# Shaping a minibinder for a halobacterial transcriptional regulator

The target is a helix-turn-helix transcriptional regulator from Halobacteria, and the binder is a 94-residue minibinder.

Target sequence: MNDLTGFQRDLLFVCAGHDHPSGQDIKAHIEEYLGGEVNNGRLYPNLDILVEAGLVEKGTLDQRTNYYELTEEGRRAIRQRWAWERRQHSRASDARSDNTVGSSAD

Starting binder: GETPDARAARRFARALRRLARRNGFSERQIASFEEQYLDRGDPSDQDIADYFEYGYVIFAARGLEAEIARLLRRFRGSFRSPRIRRELARLIAQ

Structure prediction before any mutation:
């Protein structure tokens, strides 16, 4: 997670949300999230980078189709990132509420 | 029946694999290059353009931007398709 680009991180989360997704399944989901098309030339090398980092495993669905699923390391990275994001969001909400209502800071 | 651009793409692929071996890529990683784009019997212009971007992204992730850019520049004049030529120019300019 530490050296991942934002796009690679988004791909990792898409993999987490789906059962044995193909590259084209992942493409459809990431395009929906980003609101725009993603070339195969951008998608597949970033998935392969996640595989090389040990966060995703590439398997075979059939003779022409691979799937991408999280490794145990990938699942751990997702949990850690999600927890960190929750903490950042809570801090921002607390700061905004304190500023708005004039309450003590937490 | 292979088009001139498809033949040029094969030459690029061989050069890319050699560059990858020189820079410590495993044979498994190199085989993955072919799975994406070269094992298709009749690659489209978009498939070829996507393969250039694939190579760029993989090498850039290892800090090898200069190496892949030099390879792309070597092939700048090797393609006829406007789509392929635009993609090469875009990647080289990065």
């Amino acid at each position: 997670m530490n050296d991942l680009t934002g796009f690679q991180r988004d791909l990792l989360f898409v993999c987490a949300g789906h059962d044995h997704p193909s590259g084209q399944d992942i493409k459809a989901h990431i395009e929906e999230y980003l609101g725009g098309e993603v070339n195969n030339g951008r998608l597949y090398p970033n998935l392969d980078i996640l595989v090389e980092a040990g966060l995703v495993e590439k398997g075979t669905l059939d003779q022409r189709t691979n799937y991408y699923e999280l490794t145990e390391e990938g699942r751990r990275a997702i949990r850690q990132r999600w927890a960190w994001e929750r903490r950042q969001h809570s801090r921002a909400s607390d700061a905004r509420s304190d500023n708005t209502v004039g309450s003590s800071a937490d | 029946g292979e088009t001139p651009d498809a033949r040029a793409a094969r030459r690029f692929a061989r050069a890319l694999r050699r560059l990858a071996r020189r820079n410590g890529f495993s044979e498994r990683q190199i085989a993955s290059f072919e799975e994406q784009y070269l094992d298709r019997g009749d690659p489209s212009d978009q498939d070829i353009a996507d393969y250039f971007e694939y190579g760029y992204v993989i090498f850039a992730a290892r800090g090898l931007e200069a190496e892949i850019a030099r390879l792309l520049r070597r092939f700048r004049g090797s393609f006829r398709s406007p789509r392929i030529r635009r993609e090469l120019a875009r990647l080289i300019a990065q």

The site centers on a target helix bearing Asn40, Gly41, Arg42, Tyr44, Pro45, Asn46, Asp48, Ile49 and Glu52. Strands add Lys58, Asn66 and Tyr68, and loops add Asn39 and Arg64. Every structure and every effect on binding described here is computed, not measured.

Each mutant is built from the working design, the best so far, and compared with it. Its swaps are kept only if it comes out ahead.

## The target helix and its flanks

Q: The binder's Ser32, in helix 2, grazes target Asp48 and Lys58, while its Glu53, in helix 3, rests against target Gly41 and Arg42. What do S32D and E53D do together?

A: The calculation strongly disfavors the pair and cannot place the binder reliably. Asp53 may be too short, or Asp32 may repel target Asp48, but their effects cannot be separated.

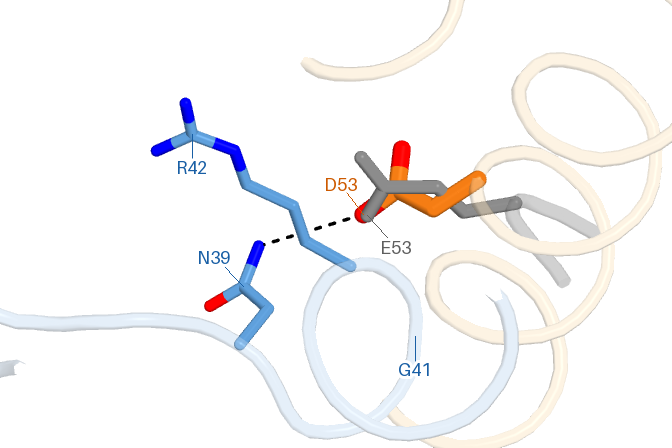
E53D near target Asn39, Gly41 and Arg42, with the old side chain gray, the new one orange and target residues blue. Throughout, dashed lines are the polar contacts of just the one model drawn; some don't hold up in repeat predictions, and the text doesn't count them.

Q: Binder loop residue Tyr37 hydrogen-bonds to the backbone of target Asn40 and Gly41. Tyr54, in binder helix 3, lies against target Tyr44 and Pro45 and hydrogen-bonds to Asp48. How do Y37F and Y54W fare?

A: This mutant comes out far behind in the prediction, with no dependable binding position. Both swaps remove a hydroxyl, so lost hydrogen bonds are a plausible cause, as is tryptophan's bulk.

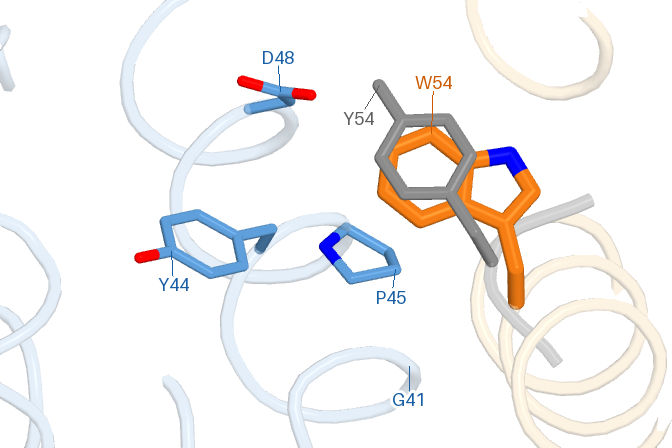
Y54W beside target Gly41, Tyr44, Pro45 and Asp48.

Q: Gln36, in a binder loop, leans on target Tyr44. What does Q36R change?

A: The prediction is about level, so Gln36 stays. Arginine keeps the contact and adds a hydrogen bond to target Tyr68, without evident benefit.

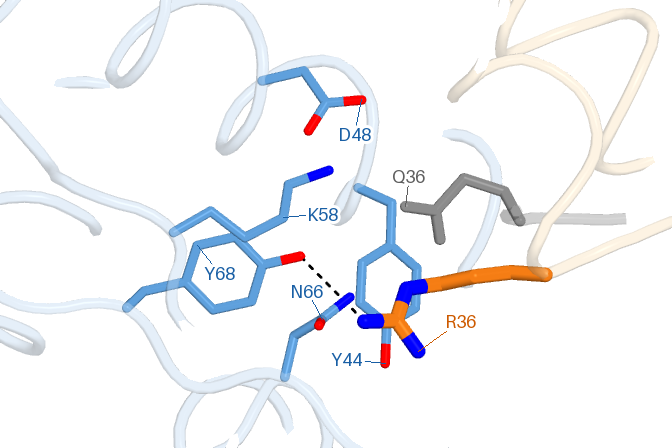
Q36R with target Tyr44, Lys58 and Tyr68.

Q: In binder helix 3, Glu53 meets target Gly41 and Arg42, and Ile58 meets target Pro45. What follows from E53M with I58Y?

A: The mutant is heavily disfavored, and its placement is uncertain. Losing a negative charge near target Arg42 could matter, as could crowding by the tyrosine.

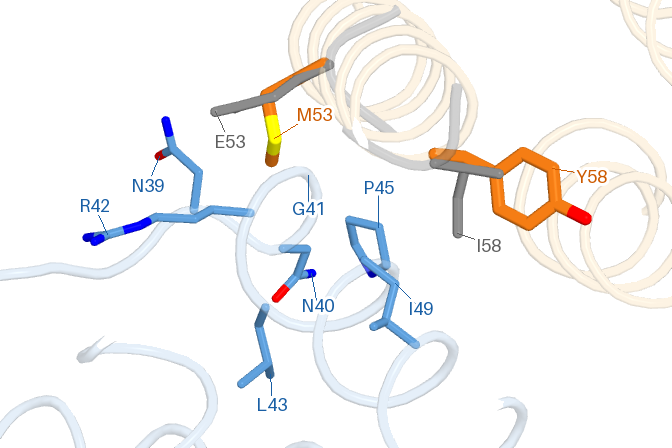
E53M and I58Y, laid onto the earlier design's pose, near target Gly41, Arg42, Pro45 and Ile49.

Q: Farther along binder helix 3, Ala61 touches target Ile49. How does A61H compare?

A: It comes out ahead in the prediction, and His61 joins the working design. Histidine still touches Ile49, and its ring may cover more of that nonpolar side chain. Elsewhere, binder Gln29 loses its hydrogen bond to target Glu52, and binder Glu35 its salt bridge with target Lys58.

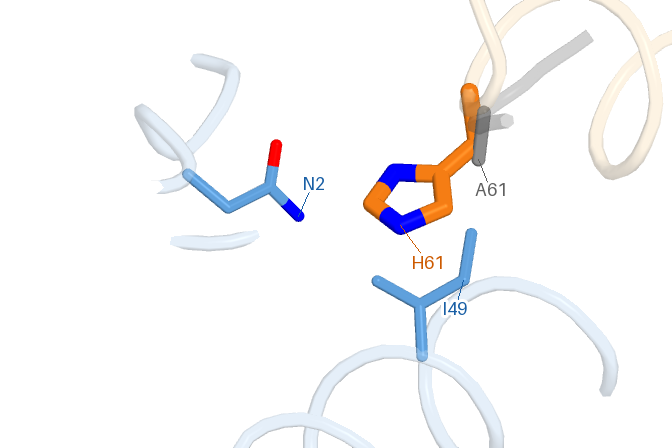
A61H with target Asn2 and Ile49.

Q: Binder Ile58 now sits against target Pro45 and Ile49. What happens with I58F?

A: The calculation disfavors it. Phenylalanine keeps both contacts and reaches target Asp48, and binder Gln29 regains its bond to target Glu52. The added contacts do not explain the setback, though a nonpolar ring may be a poor neighbor for aspartate.

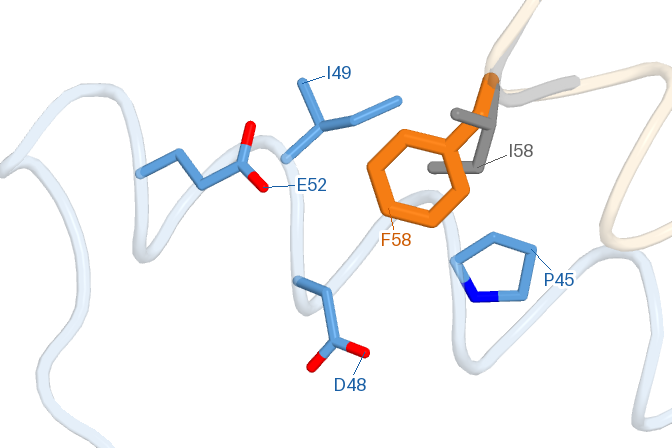
I58F among target Pro45, Asp48, Ile49 and Glu52.

## The binder's framework and the patch around target Gly41 and Pro45

Q: Glu87, in binder helix 5, has no lasting contact with the target. What is the effect of E87V?

A: The mutant falls far behind, and no reliable complex is predicted. Contacts offer no explanation. Valine suits helices less well than glutamate and might unsettle the binder's fold.

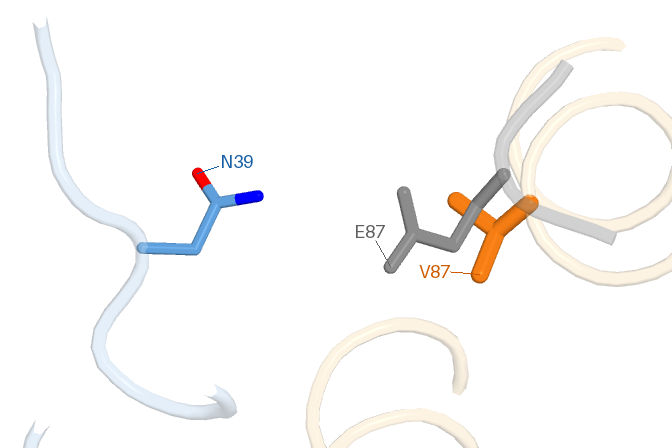
E87V with target Asn39.

Q: In binder helix 3, Gln46 brushes target Asn39. Binder Tyr54 engages target Tyr44, Pro45 and Asp48, and shares a backbone hydrogen bond with target Gly41. What about Q46M plus Y54L?

A: This pair is strongly disfavored by the calculation, which finds no convincing arrangement. Leucine cannot supply tyrosine's hydrogen bond to Asp48, although this mutant does not isolate that swap.

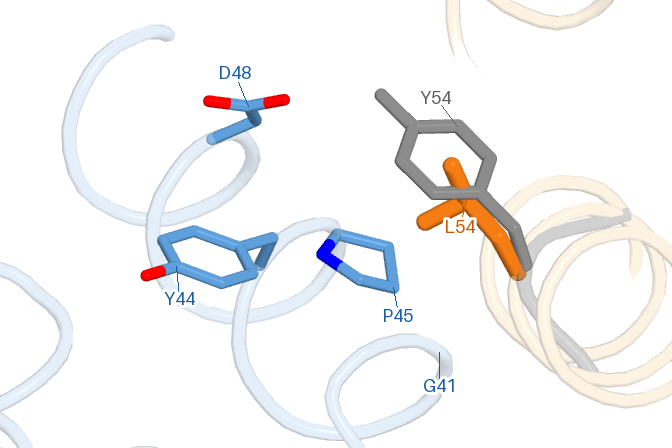
Y54L, laid onto the earlier design's pose, by target Gly41, Tyr44, Pro45 and Asp48.

Q: Asp50, in binder helix 3, nestles against target Asn40 and Gly41, hydrogen-bonding to the glycine's backbone. Binder Ile58 touches target Pro45 and Ile49. Where do D50T and I58H lead?

A: They put the mutant far behind in the prediction, with its docking unresolved. Threonine may miss the backbone bond, or histidine may be too polar for its nonpolar neighbors.

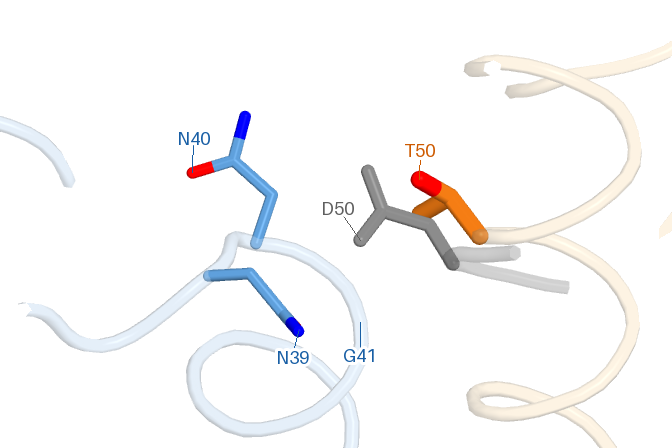
D50T beside target Asn39, Asn40 and Gly41.

Q: Arg22, in binder helix 1, makes no regular target contact, while Val57, in helix 3, touches target Pro45. How do R22A and V57I turn out?

A: The calculation favors the pair, and both swaps are carried forward. Ile57 reaches target Arg42 as well as Pro45, while Ala22 stays off the interface. Binder Tyr37 gains contact with target Gly41, and binder Arg62 forms a salt bridge with target Glu52. Isoleucine's extra carbon may improve the fit, but neither swap can be credited alone.

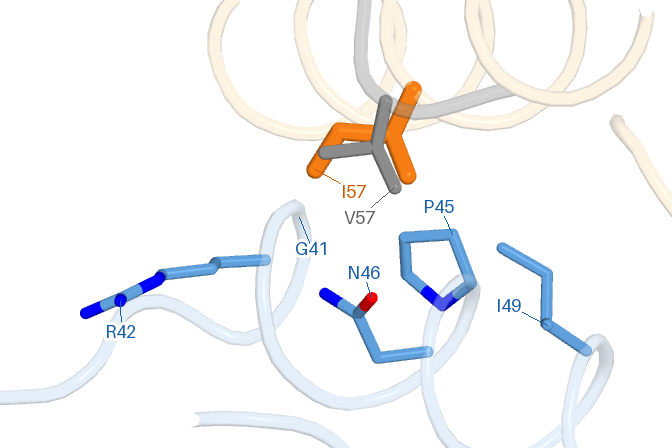
V57I near target Arg42, Pro45 and Asn46.

Q: With binder Ile57 lying against target Arg42 and Pro45, what does I57N do?

A: It is sharply disfavored, leaving no trustworthy model of the complex. Asparagine is similar in size but polar, which suggests that this spot needs nonpolar surface.

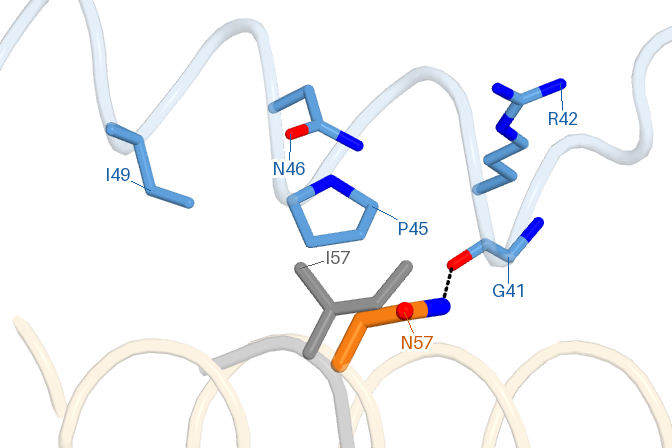
I57N facing target Arg42, Pro45 and Asn46.

Q: Binder Asp50 still contacts target Asn40 and bonds to the Gly41 backbone. What if D50E lengthens it by one carbon?

A: The prediction puts this mutant far behind. Glu50 only skims target Asn39, Asn40 and Gly41, though binder Glu53 gains a hydrogen bond to Asn39. Since the charge is unchanged, aspartate's shorter reach probably fits better at the start of the target helix.

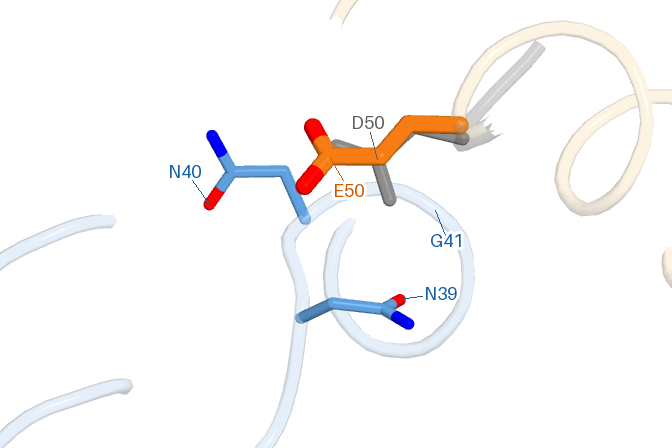
D50E next to target Asn39, Asn40 and Gly41.

Q: Binder Glu53 covers target Gly41 and Arg42, and binder Ile57 covers Arg42 and Pro45. What comes of E53W with I57Y?

A: The calculation weighs heavily against the mutant and yields no clear binding position. Two large rings a turn apart may hold the helices too far from each other, though either swap could be responsible.

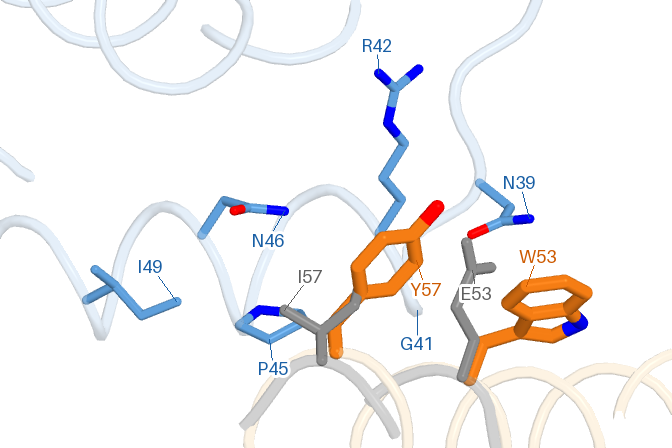
I57Y and E53W near target Gly41, Arg42 and Pro45.

Q: Binder Tyr54 retains its contacts with target Tyr44 and Pro45 and its bonds to Gly41 and Asp48. How does Y54L fare alone?

A: It comes out far behind and cannot be positioned with confidence. The swap is thus damaging without Q46M, probably because leucine lacks both the ring that meets Tyr44 and Pro45 and the hydroxyl that reaches Asp48.

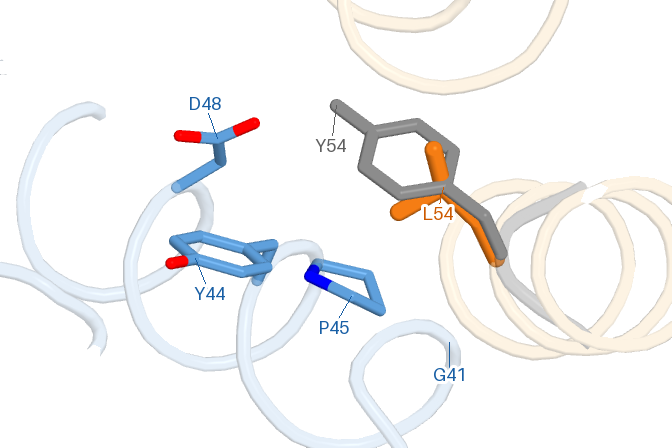
Y54L, overlaid on the earlier design's pose, with target Gly41, Tyr44, Pro45 and Asp48.

## In and around the interface, from target helix to strands

Q: Binder Gln36 rests on target Tyr44. Does Q36L make a difference?

A: The calculation rates the two designs about even, and Gln36 remains. Leucine touches Tyr44 just as glutamine and arginine do, so this contact seems to tolerate varied chemistry.

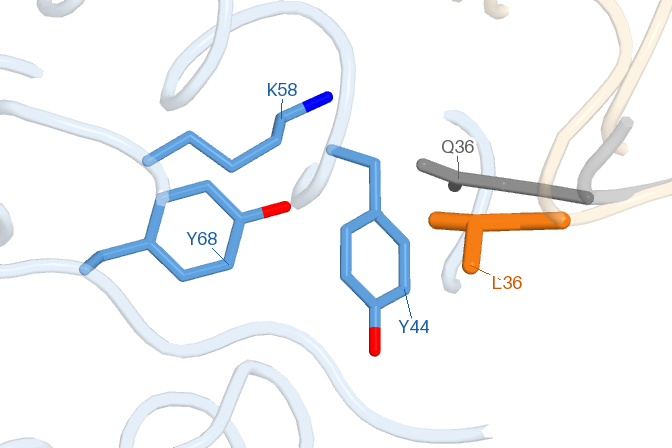
Q36L with target Tyr44, Lys58 and Tyr68.

Q: Ala15, in binder helix 1, has no consistent contact with the target. What does A15R bring?

A: It is strongly favored by the calculation and enters the working design. Arg15 has no consistent target contact either. Elsewhere, binder Gln29 settles against target Glu52, and binder Ser32 and Glu35 gain hydrogen bonds to target Lys58 and Asn66, respectively. Binder Asp50 loses its bond to the target Gly41 backbone. The effect appears indirect, perhaps through the positioning of binder helix 2.

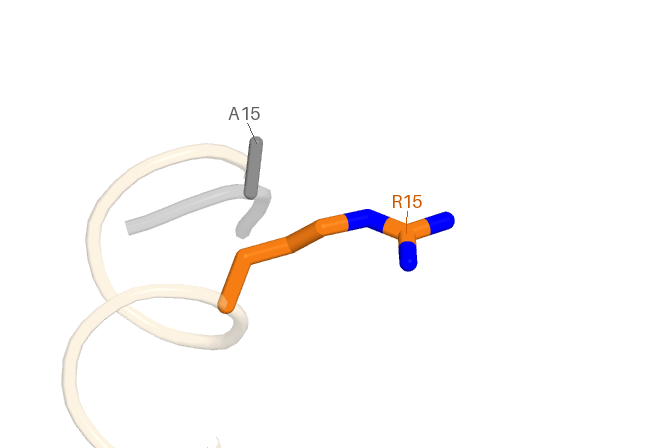
A15R, with no target residue close enough to be drawn.

Q: Binder Ile57 spans target Arg42 and Pro45. How does I57T compare?

A: Threonine lands far behind in the prediction. It keeps only the Pro45 contact, and binder Gln29, Ser32 and Tyr37 lose interactions with target Glu52, Lys58 and Tyr44, respectively. As with asparagine, polarity likely suits this patch poorly, and threonine is also smaller than isoleucine.

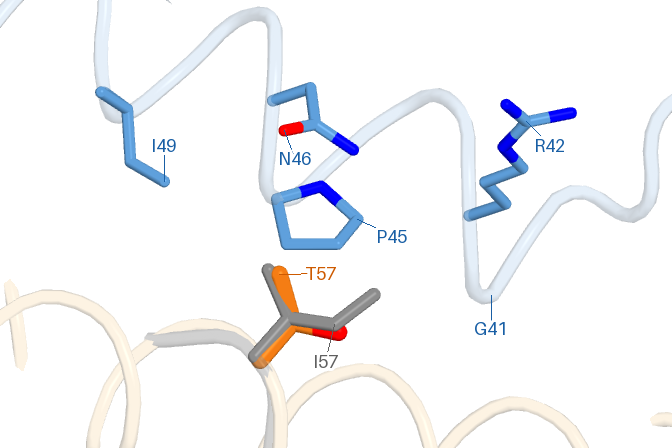
I57T by target Arg42, Pro45 and Asn46.

Q: Glu35, in binder helix 2, now forms a salt bridge with target Lys58 and a hydrogen bond to target Asn66. What happens when E35K reverses its charge?

A: The swap is strongly disfavored. Lys35 hardly reaches Asn66, binder Gln29 loses its hold on target Glu52, and binder Ser32 its bond to Lys58. Repulsion between the two lysines may push this edge of the interface open.

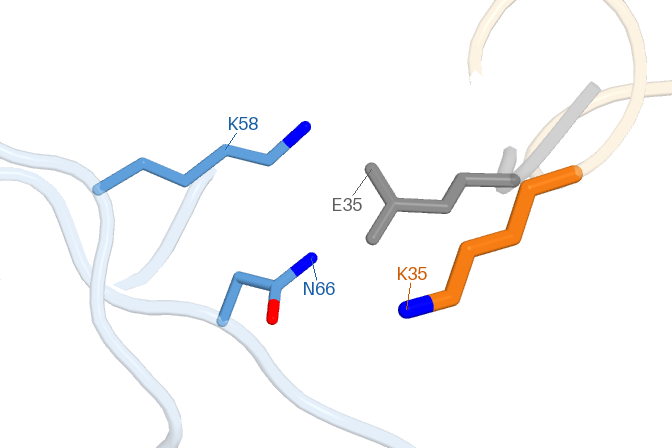
E35K opposite target Lys58 and Asn66.

Q: Arg40, in a binder loop, hydrogen-bonds to the backbone of target Arg64. What is the result of R40Q?

A: The mutant comes out behind in the prediction. Gln40 only grazes Arg64, and binder Tyr54 loses its packing contact with target Asp48. Glutamine is probably too short to maintain the backbone bond.

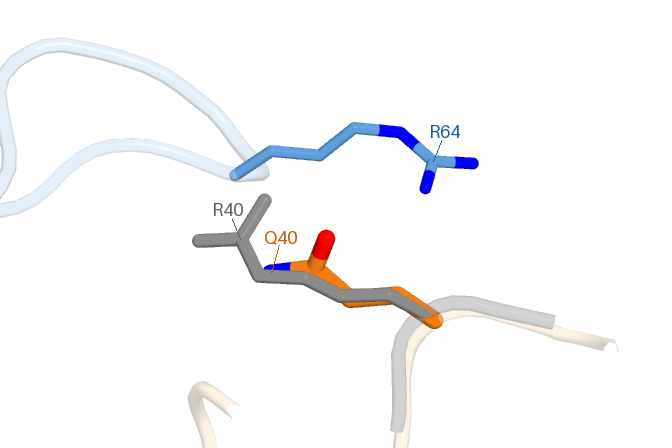
R40Q near target Arg64.

## The interface as a whole

The best design carries A15R, R22A, V57I and A61H, and comes out far ahead of the starting binder, with a confidently predicted interface.

Final binder: GETPDARAARRFARRLRRLARANGFSERQIASFEEQYLDRGDPSDQDIADYFEYGYIIFAHRGLEAEIARLLRRFRGSFRSPRIRRELARLIAQ

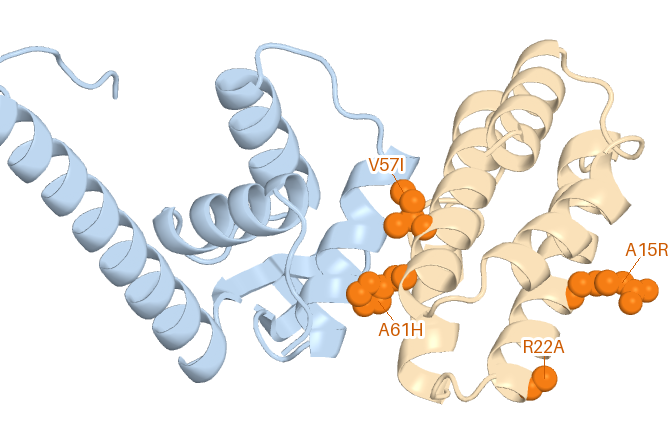
The final complex, with the target pale blue, the binder pale orange and side chains that differ from the start as orange spheres.

The predictions favor a binder whose helix 3 fits closely along the target helix. At its center, binder Tyr54 offers a ring to target Tyr44 and Pro45 and a hydroxyl to Asp48. Around it, the preferred binder residues are a short Asp50 beside target Asn40 and Gly41, aliphatic Ile57 and Ile58 over target Pro45, and His61 against target Ile49. Binder Tyr37 and Glu53 also sit against the start of the target helix, though the evidence for keeping them comes only from paired swaps.

At the edges, the predictions favor an acidic binder Glu35 facing target Lys58 and a long binder Arg40 reaching the target Arg64 backbone, while binder position 36 is tolerant. Binder Arg15 and Glu87 are preferred despite lacking steady target contacts. On the binder, the calculations argue against polar side chains at 57, phenylalanine at 58, leucine at 54, a longer acid at 50 and a positive charge at 35.